# Mutations in a minibinder against a Roseateles RelE/ParE family toxin

The surface covered by the binder spanned helices and neighbouring strands of the target, a type II toxin-antitoxin system RelE/ParE family toxin from Roseateles. It presented a mixture of aromatic, aliphatic, polar and charged side chains.

Target sequence: MRFALSTQAFHDLAAILDRIRAENPLAAERYGRLFRRTFGTLAAMPGIGTRADGAGTLEFTFQRNYRIVYRPAGSTIWITRVVHVARMRSHALGSG

Starting minibinder, 81 residues: MLTLEEIKKLLIALLSKSNDSKAQSIGKLLKAFEEDDVDLSKETLKEIYKSVEEIYKKGNGDKKLLKEIHNSIDGYEQIND

Here is the predicted structure of the unmutated complex.
Amino acid sequence: MRFALSTQAFHDLAAILDRIRAENPLAAERYGRLFRRTFGTLAAMPGIGTRADGAGTLEFTFQRNYRIVYRPAGSTIWITRVVHVARMRSHALGSG
Amino acid sequence: MLTLEEIKKLLIALLSKSNDSKAQSIGKLLKAFEEDDVDLSKETLKEIYKSVEEIYKKGNGDKKLLKEIHNSIDGYEQIND
């Protein structure tokens, strides 16, 4: 299986890395590499994620602070969102 | 028709030349994918192209180059698939 990033997922990831880069440029480089490797892992083993709020939508927690939202479609894994956990918690239904 | 390597390099160059901070961040991501030997799908290249097109549509940038990149991405699967 191969992975693809939607336009929104690209913008999500770019914004996250820009925020990290503003505080620590070396951390931004490390997180960028880890994100890309994680996308490859999800493409190889899509079942390691958990059910999300939509049919066929999965999520995987990355580095405690981020959720990668993805959906298998044929032979491709679509990365649809990359969201910060704190933003998810403030939007979600409580502490988790 | 542009090769996959040429398409990646041109997209990186176009994103890096933009004054738009989002564009520069996407360019860094694409360059890092290339350096890590990550296999990018045609669909991912199309999504990156859409971002470049949006930026250059506002600035009236290099329309000929954008057209050539777009056509090369669309033709990629027929040649290498």
């Amino acid at each position: 299986m191969r992975f693809a990033l939607s336009t929104q997922a690209f913008h999500d990831l770019a914004a996250i890395l820009d925020r990290i880069r503003a505080e620590n440029p070396l951390a931004a480089e490390r997180y960028g590499r880890l994100f890309r490797r994680t996308f490859g892992t999800l493409a190889a083993m899509p079942g390691i994620g958990t059910r999300a709020d939509g049919a066929g939508t999965l999520e995987f927690t990355f580095q405690r602070n981020y959720r990668i939202v993805y959906r298998p479609a044929g032979s491709t894994i679509w990365i649809t969102r990359v969201v910060h956990v704190a933003r998810m918690r403030s939007h979600a239904l409580g502490s988790g | 028709m542009l090769t996959l390597e040429e398409i990646k390099k041109l997209l990186i160059a176009l994103l890096s030349k933009s004054n738009d901070s989002k564009a520069q961040s996407i360019g860094k991501l694409l360059k890092a994918f290339e350096e890590d030997d990550v296999d990018l799908s045609k669909e991912t290249l199309k999504e990156i192209y859409k971002s470049v097109e949006e930026i250059y549509k506002k600035g009236n940038g290099d329309k000929k180059l954008l057209k050539e990149i777009h056509n090369s991405i669309d033709g990629y699967e027929q040649i290498n698939d």

All structures and outcomes described here were computed predictions, and none was measured in a laboratory. Each variant was made from the running best, initially the starting design, which could not be placed reliably on the target. All mutations refer to the binder.

(1) The variant combining p.Phe33Glu in helix 2 with p.Thr44Val and p.Glu47Arg in helix 3 underperformed the starting design in silico. It traded an aromatic ring for a carboxylate, removed a hydroxyl and reversed a charge. Neither design had a dependable binding mode, so contacts could not explain the decline.

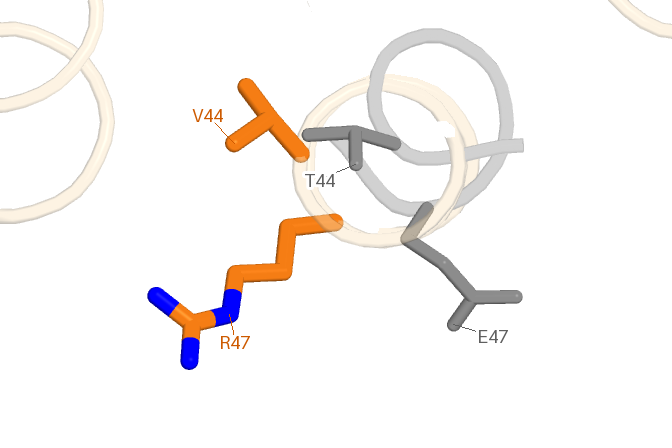
Binder mutations p.Glu47Arg and p.Thr44Val, with the old binder overlaid on the new pose, old side chains gray and new ones orange; target residues, otherwise blue, are too distant to appear. Here and below, any dashes link polar atoms that lie close in one sampled model; the description keeps to bonds found in a majority of the models.

(2) Together, p.Lys28Ile and p.Phe33Tyr in helix 2 and p.Glu47Pro in helix 3 were predicted to weaken binding. The binder's position remained uncertain. Proline lacks the amide hydrogen used in helical hydrogen bonding and may have disturbed helix 3, although its effect was not isolated.

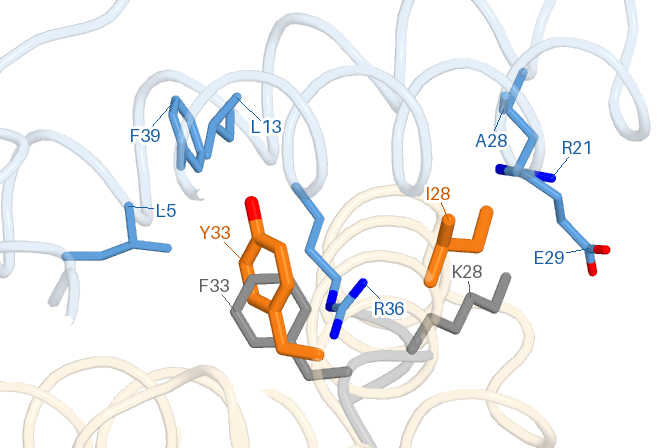
Mutations p.Phe33Tyr and p.Lys28Ile, with target residues including Leu5, Leu13, Arg21, Glu29 and Phe39.

(3) With p.Ala32Asp in helix 2 and p.Glu43Tyr, p.Thr44Leu and p.Glu47His in helix 3, the binder underperformed in silico. Helix 2 gained an acid, while helix 3 lost two acids and a hydroxyl. No trustworthy interface emerged to show which change mattered.

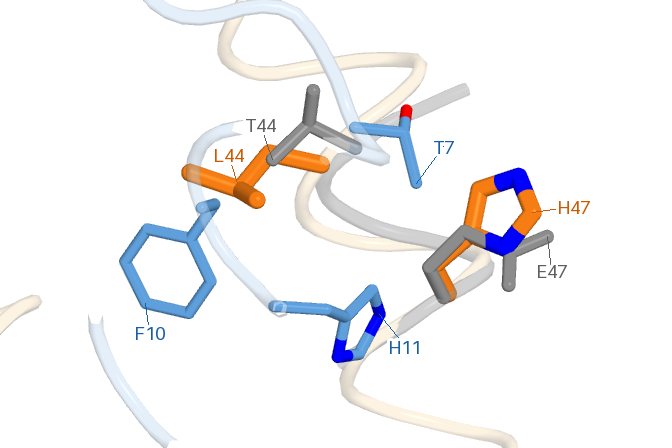
Overlay at p.Glu47His and p.Thr44Leu, with target Thr7, Phe10 and His11.

(4) Introducing p.Phe33Tyr in helix 2 alongside p.Glu43Tyr and p.Ile48Leu in helix 3 was predicted to weaken binding. The changes at positions 33 and 48 were chemically modest, an added hydroxyl and a shifted branch point. Without a settled pose, the cause stayed unknown.

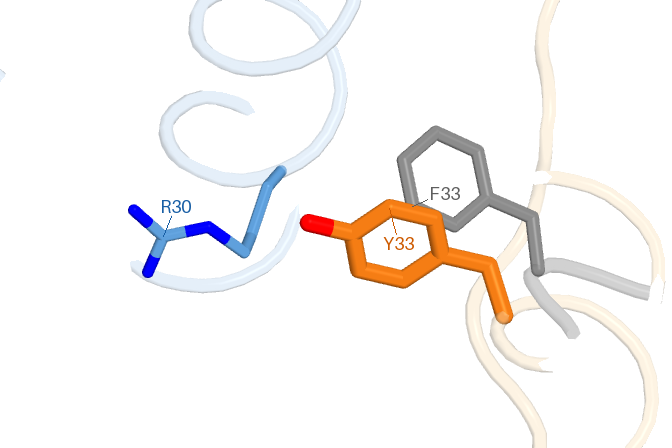
Overlay at p.Phe33Tyr, with target Arg30.

(5) A variant carrying p.Ile26Leu and p.Lys28Gln in helix 2 and p.Asp39Tyr in the following loop performed about level with the starting design in silico. Removing two opposite charges and exchanging aliphatic isomers left the interface unresolved, and the mutations were not kept.

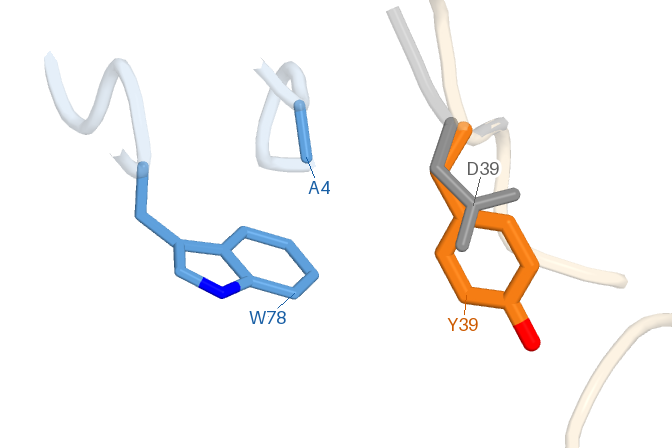
Overlay at p.Asp39Tyr, with target Ala4 and Trp78.

(6) The single loop mutation p.Val38Ala was predicted to weaken binding. No contacts could be assigned before or after, but the loss belonged to this position alone. Alanine offers less nonpolar surface than valine, which suggested that hydrophobic bulk was useful here.

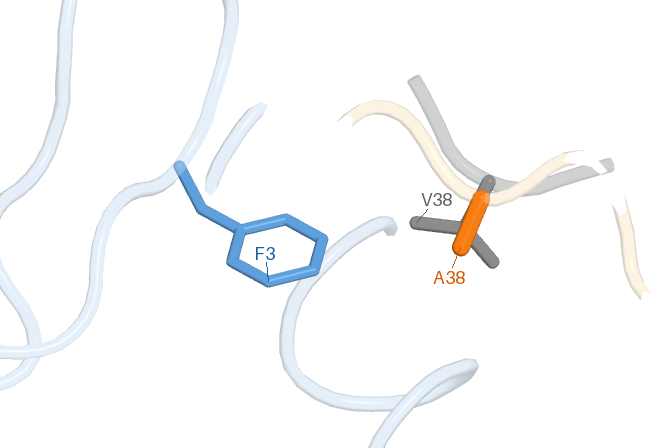
Mutation p.Val38Ala, with target Phe3.

(7) The loop mutations p.Asp36Glu and p.Leu40Gln, joined by p.Glu47Asn in helix 3, gave a variant that underperformed in silico. Replacing leucine with a polar amide may have cost nonpolar packing, but the placement was too uncertain to confirm this.

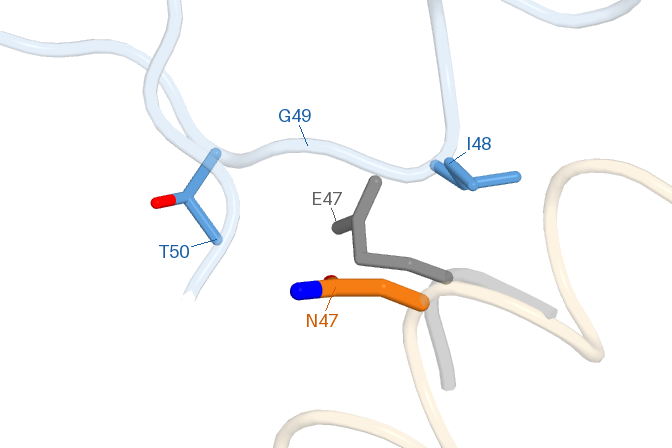
Overlay at p.Glu47Asn, with target Ile48, Gly49 and Thr50.

(8) Combining p.Lys22His in helix 2, p.Asp36Glu and p.Ser41Trp in the loop, and p.Thr44Leu in helix 3 was predicted to weaken binding. Two small hydroxyl-bearing residues became bulky hydrophobic ones. The complex stayed poorly defined and offered no explanation.

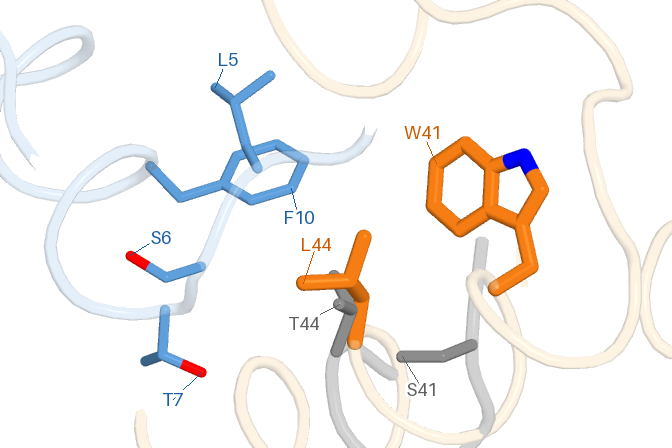
Overlay at p.Thr44Leu and p.Ser41Trp, with target Leu5, Ser6, Thr7 and Phe10.

(9) The variant with p.Glu34Leu in helix 2, p.Asp36Gly in the loop and p.Ser51Asp in helix 3 underperformed in silico. Glycine can loosen a loop and aspartate is a poor helix former, but there were no reliable contacts against which to test either idea. The starting design remained the running best.

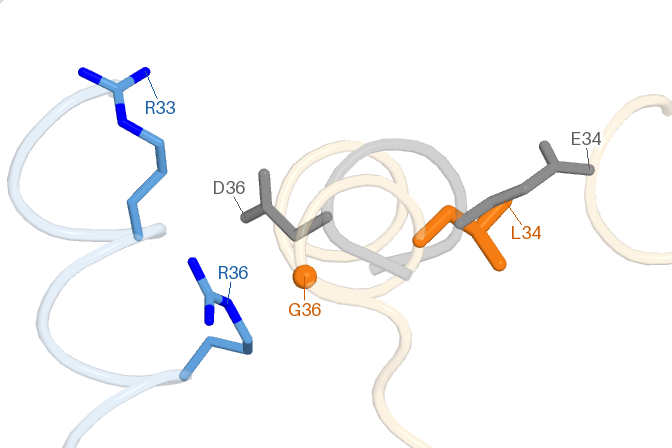
Mutations p.Asp36Gly and p.Glu34Leu, with target Arg33 and Arg36.

(10) With p.Gln24Ile and p.Ala32Ile in helix 2 and p.Glu47Val and p.Lys50Leu in helix 3, the binder outperformed the starting design in silico. It now adopted a well-defined pose. Binder Ile24 lay against target Arg21, Ile32 against target Gly32, Arg33 and Arg36, and Val47 against target Thr7. Binder Leu50 found no consistent partner. The isoleucines plausibly suited the aliphatic stems of the arginines, although no mutation could be credited individually. This variant became the running best.

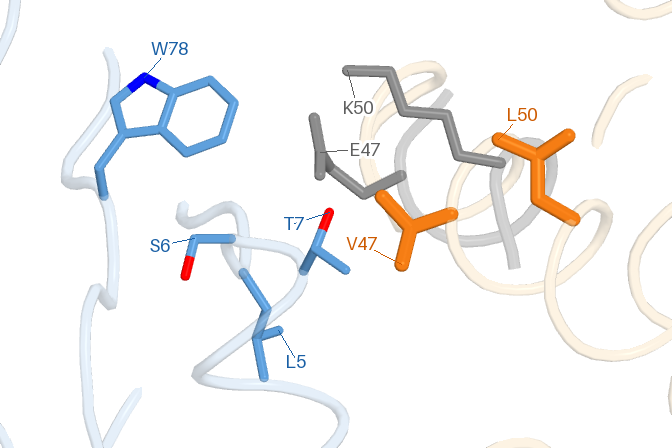
Mutations p.Glu47Val and p.Lys50Leu, with target Leu5, Ser6, Thr7 and Trp78.

(11) The single loop mutation p.Asp39Leu was predicted to strengthen binding. The aspartate had only grazed Arg2 in a target strand, whereas leucine packed against it. Elsewhere, binder Asp37 gained a salt bridge with that arginine, and binder Thr44 gained a hydrogen bond to target Thr7. Leucine may have seated the loop better, supplying nonpolar contact while a neighbour paired with the charge. The mutation was carried forward.

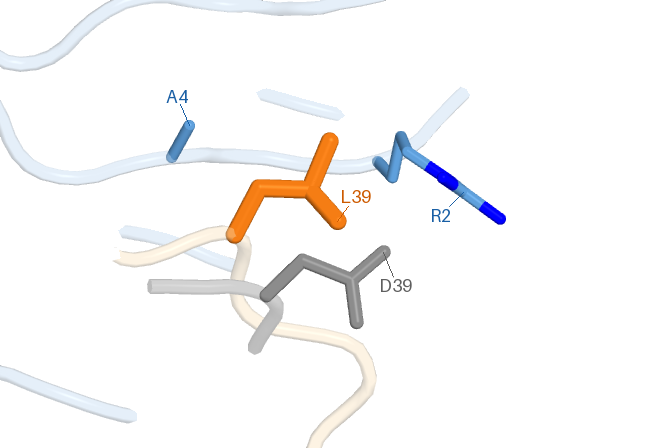
Overlay at p.Asp39Leu, with target Arg2 and Ala4.

(12) A variant carrying p.Leu29Val and p.Ile32Glu in helix 2 and p.Ser41Pro in the loop outperformed the running best in silico. The smaller Val29 preserved leucine's contacts with target Phe10, Leu13 and Ala14. Binder Glu32 still lay against target Gly32 and Arg36, also reached Arg33, and formed a salt bridge with Arg36 in place of a backbone hydrogen bond. At position 41, serine's hydrogen bond to target Thr7 gave way to proline resting on target Trp78, a common pairing of rings.

Binder Thr44 also gained a hydrogen bond to the backbone of target Leu5. Meanwhile, binder Asp36 lost its packing and salt bridge with target Arg36, and binder Asp37 lost its salt bridge with target Arg2. The gains apparently outweighed these losses, and all three mutations were retained.

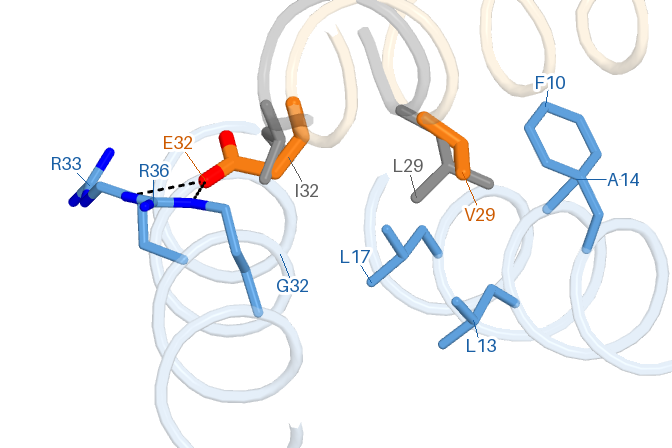
Mutations p.Leu29Val and p.Ile32Glu, with target residues including Phe10, Leu13, Ala14, Arg33 and Arg36.

(13) Together, p.Phe33Leu in helix 2 and p.Asp37Met and p.Leu39Pro in the loop were predicted to weaken binding greatly. The binder could no longer be positioned with confidence. Its Phe33 had nestled among target Phe3, Leu5, Leu13, Arg36 and Phe39, while its Asp37 had merely brushed target Arg2 and Phe3. Binder Leu39 had contacted target Ala4 and formed backbone-to-backbone hydrogen bonds with target Phe3 and Leu5. Proline cannot donate such a bond, and leucine at position 33 may have underfilled the hydrophobic patch, so either could have contributed. The running best was unchanged.

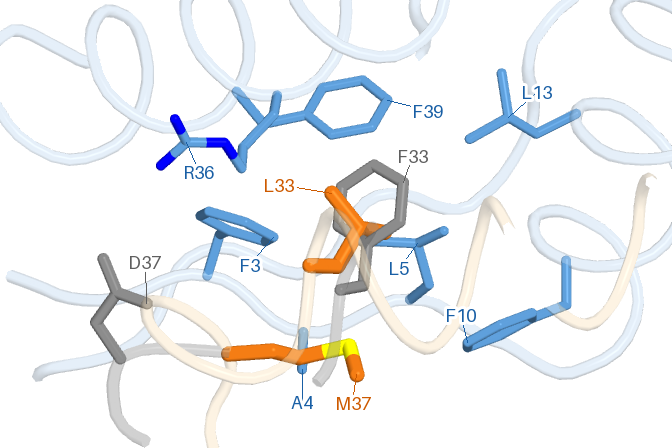
Mutations p.Phe33Leu and p.Asp37Met, with target residues including Phe3, Leu5, Leu13, Arg36 and Phe39.

(14) The variant combining p.Val47Ser in helix 3 with p.Asn80Pro and p.Asp81Gln at the C terminus outperformed the running best by a wide margin in silico. Binder Val47 had leaned on target Thr7 and His11, whereas serine formed a hydrogen bond to the histidine. Neither terminal residue had previously held a steady contact, but Gln81 now packed against target Trp78, which Pro80 touched lightly. A salt bridge between binder Glu35 and target Arg36 was lost. The gain could have reflected a better polar match to the histidine, the newly engaged tail, or both. All three mutations entered the running best.

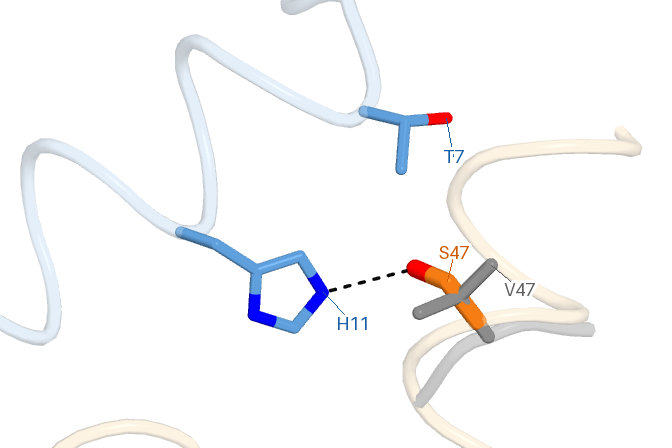
Mutation p.Val47Ser, with target Thr7 and His11.

(15) Introducing p.Ile26Val in helix 2 with p.Glu43Gln, p.Thr44His and p.Ser51Asn in helix 3 was predicted to weaken binding sharply. No reliable pose survived. Binder Thr44 had fitted against target Ser6, Thr7 and Phe10 and made hydrogen bonds to target Leu5 and Thr7, including their backbones. The larger histidine probably could not reproduce this close fit. Shortening binder Ile26 may also have reduced its packing against target Phe10 and His11. Binder Glu43 and Ser51 had made only marginal contact, with target Thr7 and His11 respectively. The variant was discarded.

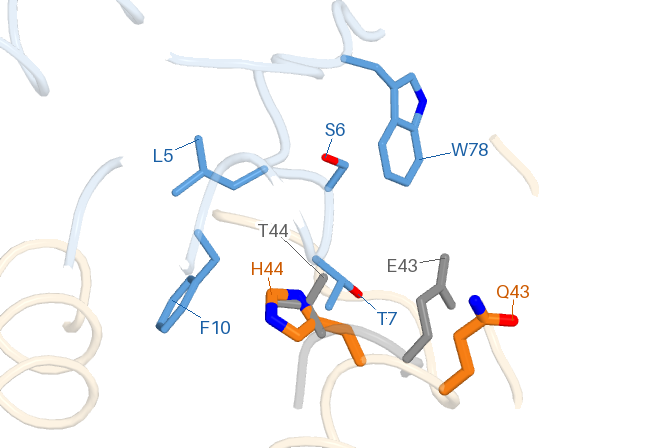
Mutations p.Thr44His and p.Glu43Gln, with target Leu5, Ser6, Thr7, Phe10 and Trp78.

(16) With p.Glu32Tyr and p.Phe33Glu in helix 2 and p.Ser47Glu and p.Ile48Leu in helix 3, the binder underperformed severely in silico, and its placement became uncertain. Binder Glu32 had lain along target Gly32, Arg33 and Arg36, Ser47 had hydrogen-bonded to target His11, and Ile48 had contacted target Phe10. Putting a carboxylate into the largely nonpolar site of binder Phe33 was a likely penalty, though inseparable from the other changes. None was retained.

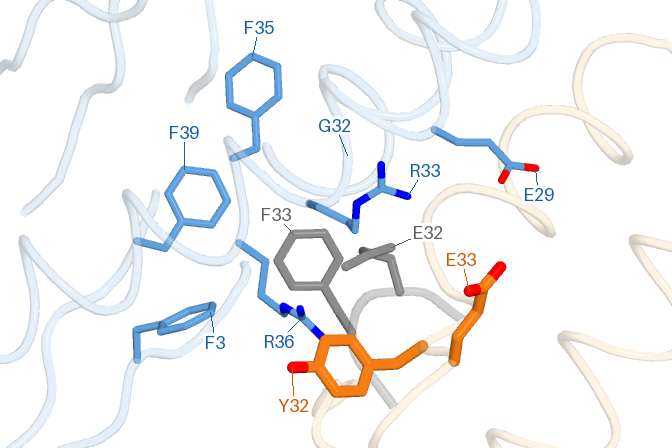
Mutations p.Phe33Glu and p.Glu32Tyr overlaid on the earlier pose, with target residues including Phe3, Arg33, Arg36 and Phe39.

The best design overall was variant 14, which far outperformed the starting design in silico and had a confidently predicted interface. Relative to the start, it carried p.Gln24Ile, p.Leu29Val, p.Ala32Glu, p.Asp39Leu, p.Ser41Pro, p.Glu47Ser, p.Lys50Leu, p.Asn80Pro and p.Asp81Gln.

Final sequence: MLTLEEIKKLLIALLSKSNDSKAISIGKVLKEFEEDDVLLPKETLKSIYLSVEEIYKKGNGDKKLLKEIHNSIDGYEQIPQ

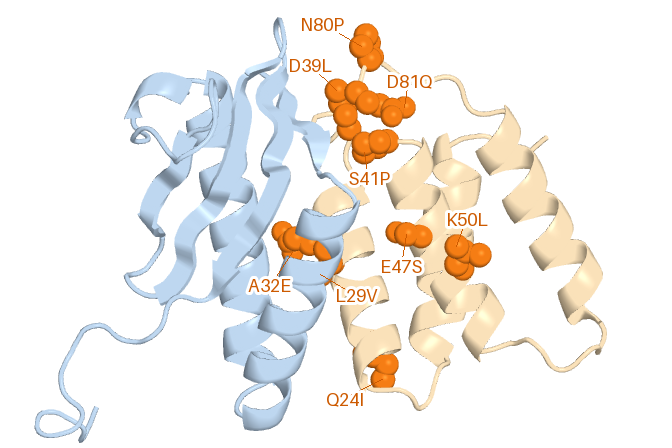
The whole final complex, with the target pale blue, the binder pale orange and side chains that differ from the start as orange spheres.

The predictions favored a hydrophobic centre, with binder Phe33 among target Phe3, Leu5, Leu13 and Phe39, and aliphatic residues at binder positions 26, 29, 30 and 48 around target Phe10. They also favored nonpolar residues at positions 38 to 40 along the target's first strand, with Leu39 providing backbone pairing. Small hydroxyl-bearing residues at positions 44 and 47 supplied hydrogen bonds to target Leu5, Thr7 and His11. Around this centre, binder Ser21 and Ser25 bonded to target Asp18 and Arg21, Lys28 paired with target Glu29, Ile24 and Glu32 lay against target arginines, and Pro41 and Gln81 met target Trp78.

The predictions disfavored trimming binder Val38 to alanine. Every variant that replaced Phe33 or Thr44, or put proline at position 39 or 47, also underperformed in silico. Those changes therefore appeared best avoided, although each was tested only alongside other mutations.